# Designing a minibinder for a cyclophilin-like domain

The target is a cyclophilin-like domain-containing protein from Actinomycetes, possibly just one domain of it. The site combines a patch of strands, neighbouring loops and one helical residue.

Target sequence: MHDTPIHLIIGDDIVGATVWDTPTGRDLLDRLPVTLTFADFGGQEKVARLDGGLTMEGMPSGDDPEVGDLGYYAPNGVVVLYTGEVGFWNGIARIGRMEGDLSVITEHHDDFTVTIERAG

Starting binder, 85 residues: MKEELEAFLKEVREAAEKLKSMSPEEKDKAVEETAKRLAKKYPEVSEEVIKNGAGVLPGFPSKLYDDPETAVQDIIRYLYLAALQ

The predicted pose of the binder on its target:
Amino acid sequence: MHDTPIHLIIGDDIVGATVWDTPTGRDLLDRLPVTLTFADFGGQEKVARLDGGLTMEGMPSGDDPEVGDLGYYAPNGVVVLYTGEVGFWNGIARIGRMEGDLSVITEHHDDFTVTIERAG
Amino acid sequence: MKEELEAFLKEVREAAEKLKSMSPEEKDKAVEETAKRLAKKYPEVSEEVIKNGAGVLPGFPSKLYDDPETAVQDIIRYLYLAALQ
């Protein structure tokens, strides 16, 4: 019904984000709070494997995410923080958007841990 | 193994470059078909990607893959995304 505010907690930093009311987004919200390890992928994504994956039922077959989006890439079962342009790919679900300055995320070139929780 | 690794890397880089001129549907098919072919052609290299992807390509996340075809698909995608920078 509504978009849901969340926090991405990275050490002492907090990045605000919103999860949209989509089937995949709702599935993610049901998993929160969760702590995941993100790795850089091609300089344009930070990706973290989520045990069990998220449903894609009711989602488009693919999407073209924007910089700053929160996504899910079903073929690998990963939650994605989009930090660059990636183009359209089947299996991408756009599920939300990060707010503000993404430098906290883009400055990580090595793996980093993020705790994801509802903001409210 | 070093000659095979060099040949493998050349082919995945070439495949990634070709993706730049493709439609979304063509990209998905090209990645699938190329990865299938290369995983068969270079089985030992493809297994090394699963075990130690960072040793094959710096920064490649090695823990994401259960099978060689999927790993090779993502090497191609990884190189394509890196080339967009």
């Amino acid at each position: 019904m509504h978009d849901t505010p969340i926090h991405l907690i990275i050490g002492d930093d907090i990045v605000g984000a919103t999860v949209w009311d989509t089937p995949t987004g709702r599935d993610l919200l049901d998993r929160l709070p969760v702590t995941l390890t993100f790795a850089d992928f091609g300089g344009q994504e930070k990706v973290a494997r989520l045990d069990g994956g998220l449903t894609m039922e009711g989602m488009p077959s693919g999407d073209d995410p924007e910089v700053g989006d929160l996504g899910y890439y079903a073929p690998n079962g990963v939650v994605v923080l989009y930090t660059g342009e990636v183009g359209f790919w089947n299996g991408i679900a756009r599920i939300g958007r990060m707010e503000g300055d993404l430098s906290v995320i883009t400055e990580h070139h090595d793996d980093f841990t993020v705790t994801i929780e509802r903001a409210g | 193994m070093k000659e095979e690794l060099e040949a493998f890397l050349k082919e995945v880089r070439e495949a990634a470059e070709k993706l730049k001129s493709m439609s979304p549907e063509e990209k998905d098919k090209a990645v699938e078909e190329t990865a299938k072919r290369l995983a068969k052609k270079y089985p030992e290299v493809s297994e090394e990607v699963i075990k130690n992807g960072a040793g094959v390509l710096p920064g490649f996340p090695s823990k994401l893959y259960d099978d060689p075809e999927t790993a090779v698909q993502d090497i191609i995608r990884y190189l394509y995304l890196a080339a967009l920078q």

All structures and binding outcomes here come from computer prediction, and none is measured in the lab. Each candidate edits the reference, meaning the best binder so far.

## Candidate 1

Q: How do K27R, V31Y, Y80N and L81F change predicted binding?

A: They erode it. In the reference, K27 and V31 in helix 2 and Y80 in helix 4 surround target W89, while L81 meets target F41 and V86. The variant cannot be placed reliably, and no single edit can be blamed.

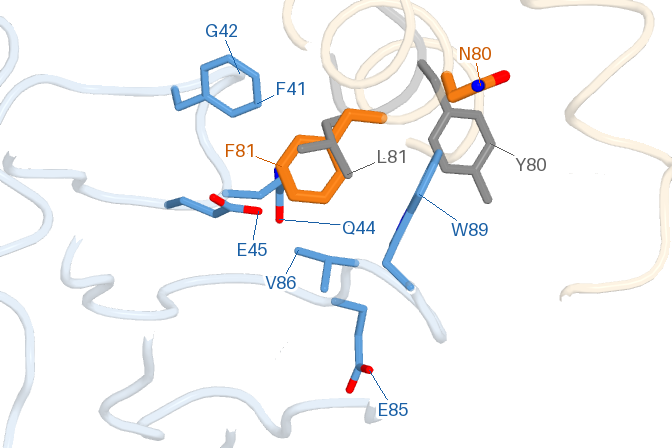
L81F and Y80N near target F41, V86 and W89, with old side chains gray, new ones orange and target residues blue. Only one of the repeated predictions is pictured each time, with dashes for its possible hydrogen bonds; the discussion ignores those that don't recur across predictions.

## Candidate 2

Q: What's the predicted effect of A54S, D74G and L79I?

A: Strongly positive. D74 in helix 4 lies against target F41 and hydrogen-bonds to target N76; glycine only grazes F41. Positions 54 and 79 make no lasting contact, but binder L81 and A82 gain some. Removing a charge beside an aromatic ring may help, though the edits share the credit. All three carry forward.

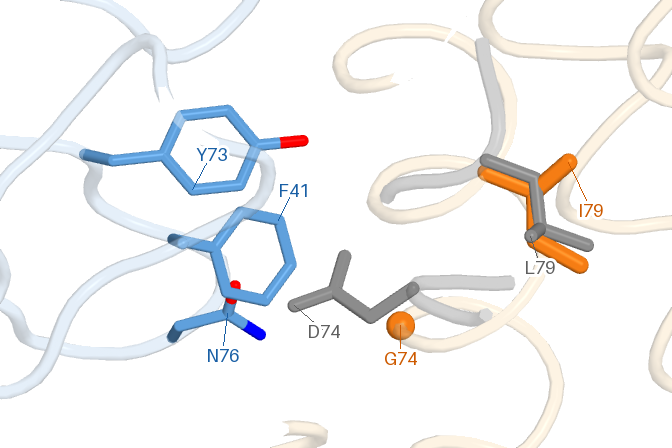
D74G and L79I with target F41, Y73 and N76.

## Candidate 3

Q: Might the L81I variant be expected to bind more poorly?

A: No; it should bind better. Leucine touches target F41, Q44, E45 and V86, while isoleucine keeps only Q44 and V86. Its earlier branching may fit more comfortably, though the lost contacts don't explain the gain. L81I joins the reference.

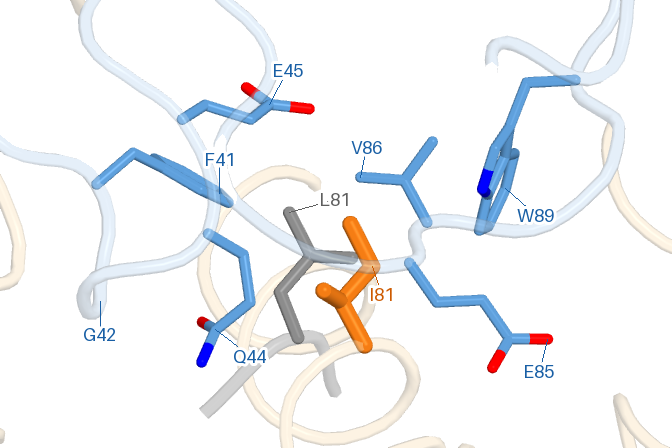
L81I with target F41, Q44, E45 and V86.

## Candidate 4

Q: How's modelled binding affected by K63Y, L64V and L84Y?

A: Very negatively. In the loop, Y63 adds hydrogen bonds to the backbone of target T37 and A39, and V64 trades target V47 for V78. However, position 84 loses target V86, and binder K27 loses its bond to target F88. The new contacts apparently cannot make up for those lost.

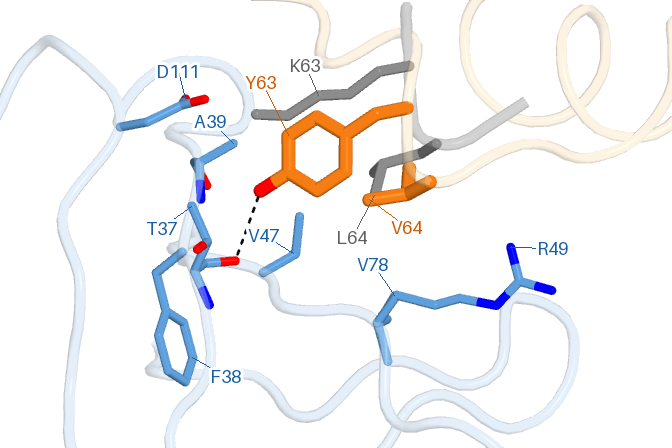
K63Y and L64V with target T37, A39, V47 and V78.

## Candidate 5

Q: How do E25R, D28E, G74E and Q85R change predicted binding?

A: They boost it. E74 hydrogen-bonds to target N76, a polar partner suited to a carboxylate. In helix 2, E28 keeps the bond to target N90, which position 25 still only brushes. The terminal R85 gives up glutamine's contacts with target Q44 and E85. The bond to N76 may contribute, but is not tested alone. All four edits carry forward.

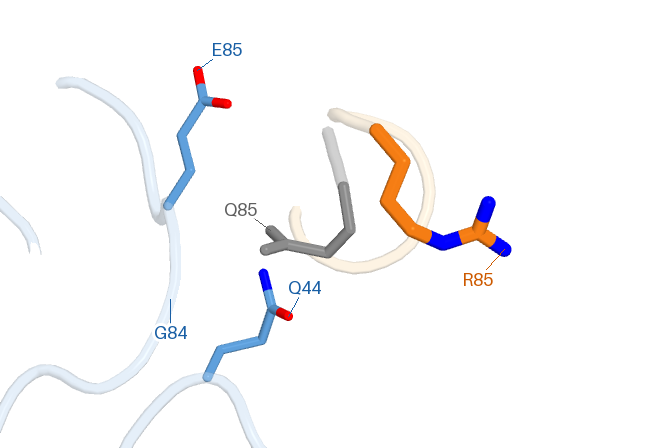
Q85R with target Q44 and E85.

## Candidate 6

Q: What's the predicted effect of L64S, Y65F and T70Q?

A: Strongly negative, with no dependable binding arrangement. L64 rests against target R49 and bonds to it through the backbone, whereas Y65 and T70 make only glancing contacts. Serine may offer too little nonpolar surface, although any of the three could be responsible.

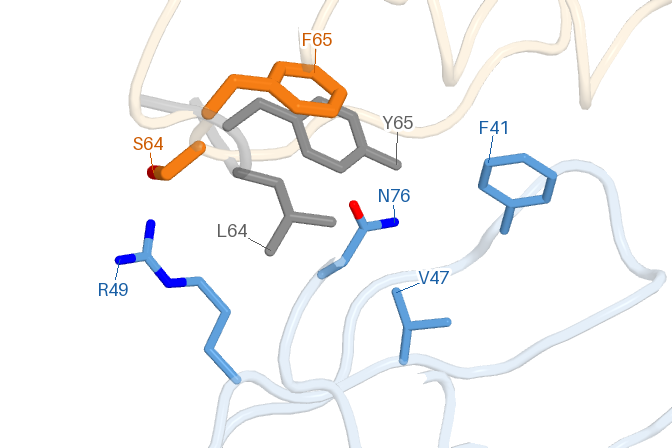
L64S and Y65F overlaid on the earlier design's pose, with target F41, R49 and N76.

## Candidate 7

Q: Might the Y80R variant be expected to bind more poorly?

A: Yes, much poorer binding is expected, and its placement is uncertain. Y80 lies against target W89. Arginine can also pair with tryptophan, but this spot seems to prefer tyrosine's rigid, neutral ring.

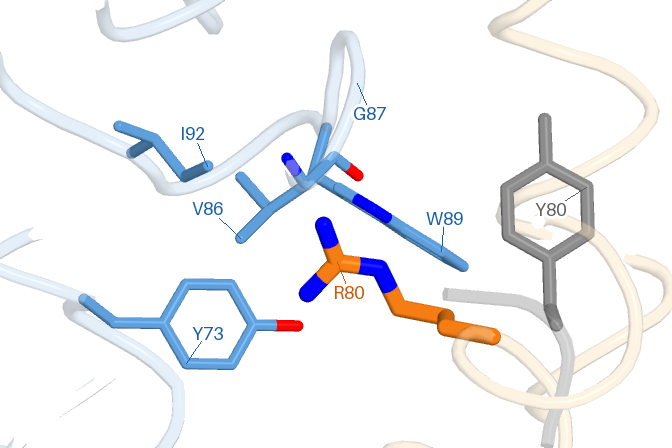
Y80R overlaid on the earlier design's pose, with target Y73, V86 and W89.

## Candidate 8

Q: How's modelled binding affected by R77E, Y80W and L84A?

A: Very negatively; no convincing complex emerges. R77 in helix 4 forms a salt bridge with target E45, hydrogen-bonds to target Y73 and leans on target W89. Glutamate would face a like charge. The other edits enlarge the ring beside W89 and trim the leucine touching target V86, so blame cannot be assigned.

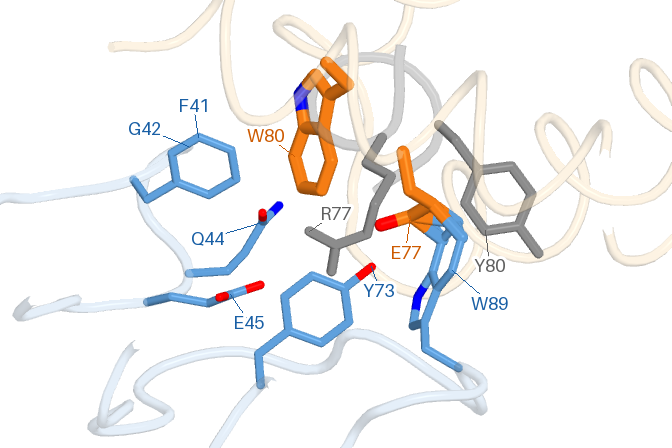
R77E and Y80W with target E45, Y73 and W89.

## Candidate 9

Q: How do G59Y, P61K, L64D and R77T change predicted binding?

A: They erode it sharply, leaving the binder's position unresolved. The reference loop meets target G42 backbone to backbone at G59, target F41 at P61 and target R49 at L64. Replacing glycine and proline may reshape that loop, and threonine cannot reproduce R77's salt bridge.

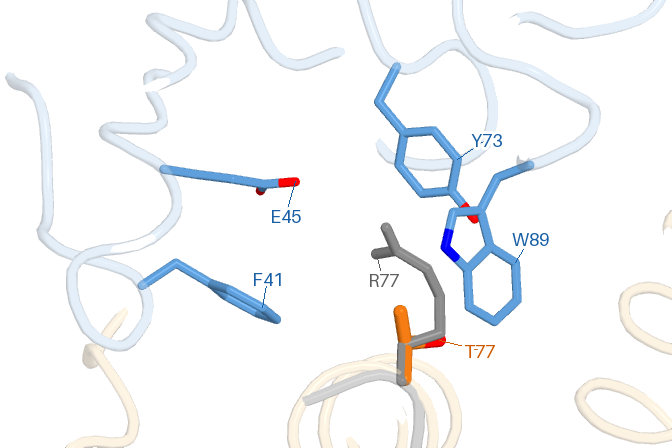
R77T overlaid on the earlier design's pose, with target E45, Y73 and W89.

## Candidate 10

Q: What's the predicted effect of R25E, P61D, Y80L and A83L?

A: Strongly negative, without a trustworthy placement. Positions 25 and 83 contribute little contact. Likelier causes are the charge replacing P61 beside target F41 and the loss of Y80's ring beside target W89, though neither is isolated here.

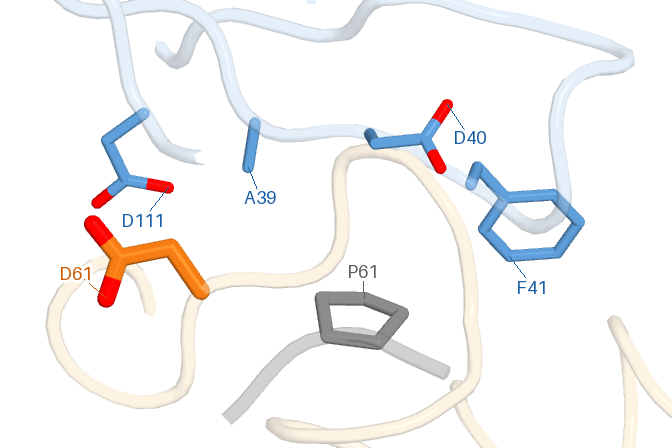
P61D overlaid on the earlier design's pose, with target D40 and F41.

## Candidate 11

Q: Might the E74D variant be expected to bind more poorly?

A: Yes, far poorer binding is expected. Both acids hydrogen-bond to target N76, but the shorter aspartate also presses against target F41. Holding a carboxylate against that ring may be costly, which would also fit the gain when glycine replaces aspartate in candidate 2.

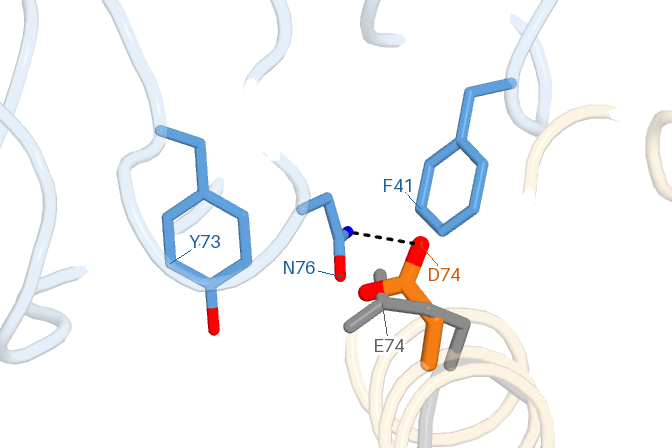
E74D with target F41, Y73 and N76.

## Candidate 12

Q: How's modelled binding affected by R25K, F60L, R77E and L84E?

A: Very negatively, and the complex is poorly defined. R25K is a mild, peripheral change. The others remove a loop ring from target F41 and put acids where the reference meets target E45 and E85. Charge repulsion plausibly contributes.

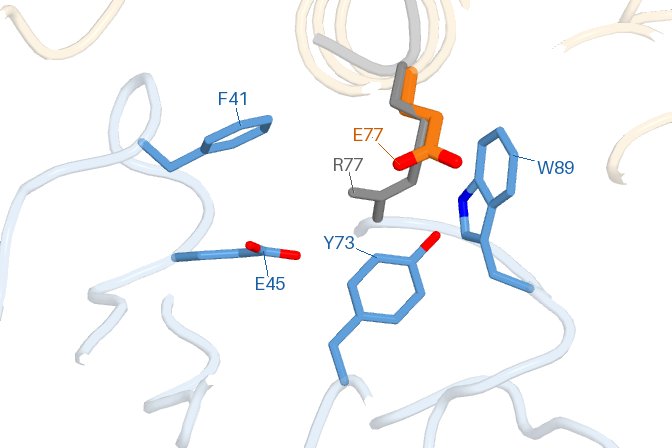
R77E overlaid on the earlier design's pose, with target E45, Y73 and W89.

## Candidate 13

Q: How does Y78W change predicted binding?

A: It erodes it greatly. Both rings sit against target F41 and G42 from helix 4, so the contacts don't explain the drop. Tryptophan may simply be too bulky here.

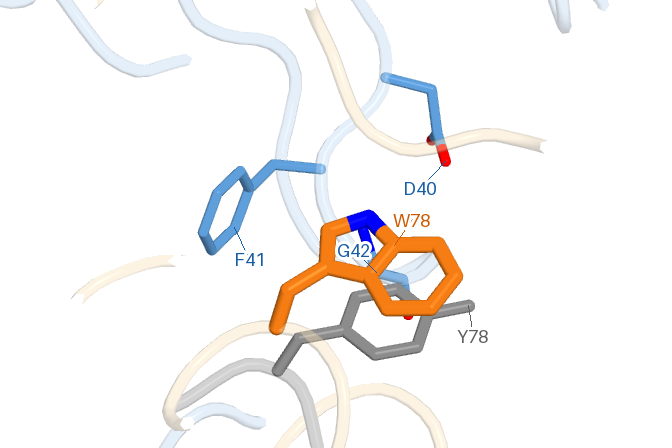
Y78W with target D40, F41 and G42.

## Candidate 14

Q: What's the predicted effect of L19F, R25I and D66P?

A: Strongly negative, with no settled position on the target. L19 in helix 1 only skims target W89, as R25 does target N90. Proline removes D66's salt bridge to target R49 and constrains the loop, making it a plausible but unproven cause.

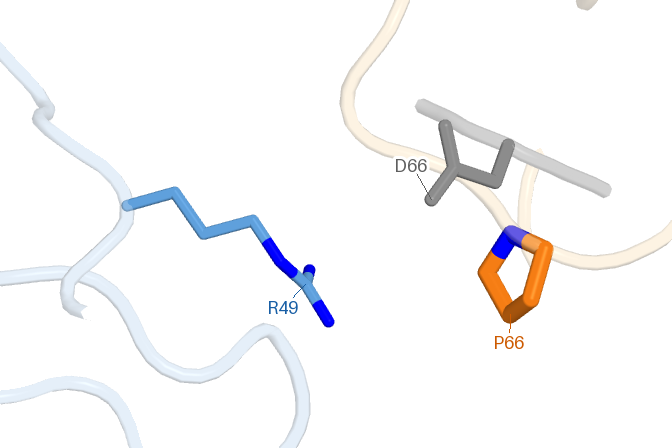
D66P with target R49.

## Candidate 15

Q: Might the variant with L19F, K27L and Y78F be expected to bind more poorly?

A: Yes, it should bind much more poorly. L27 still touches target W89 but lacks lysine's hydrogen bond to the backbone of target F88. F78 keeps tyrosine's contacts, while F19 makes no stable ones. The missing bond may matter, though the edits are not separated.

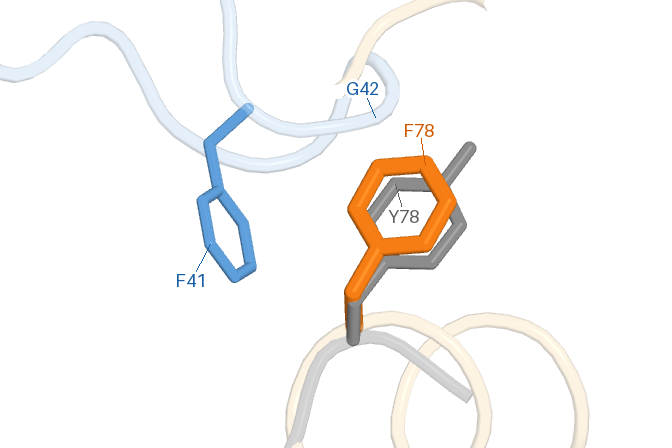
Y78F with target F41 and G42.

## Candidate 16

Q: How's modelled binding affected by L19K?

A: Very negatively, and the binder has no reliable placement. Leucine's faint contact with target W89 hardly explains this. It may instead support the binder's fold, which a charged lysine could disturb.

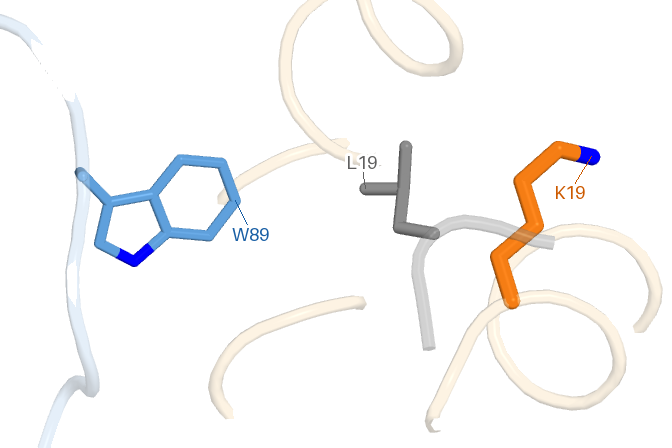
L19K with target W89.

## What the predictions favor

Candidate 5 is the best overall, with a confidently modelled interface and far better predicted binding than the start. It carries E25R, D28E, A54S, D74E, L79I, L81I and Q85R.

Final sequence: MKEELEAFLKEVREAAEKLKSMSPREKEKAVEETAKRLAKKYPEVSEEVIKNGSGVLPGFPSKLYDDPETAVQEIIRYIYIAALR

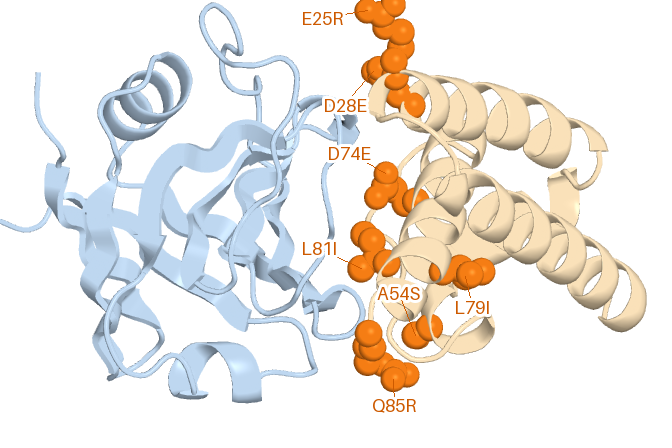
The final complex, with the target pale blue, the binder pale orange and side chains that differ from the start as orange spheres.

The predictions favor covering the target's exposed aromatic residues with closely fitting partners. Binder F60, P61 and Y78 meet target F41, while K27, V31, R77 and Y80 surround target W89. Binder I81 and L84 supply aliphatic contact with target V86.

Polar partners complete the modelled interface: R77 for target E45 and Y73, D66 and the L64 backbone for target R49, E74 for target N76, and E28 for target N90. Binder G59 and K27 bond to the target backbone at G42 and F88.

Single edits support isoleucine over leucine at 81 and glutamate over aspartate at 74, and argue against arginine at 80, tryptophan at 78 and lysine at 19. Combined edits suggest, less firmly, that this target disfavors losing R77's positive charge or remodelling the loop from 59 to 66.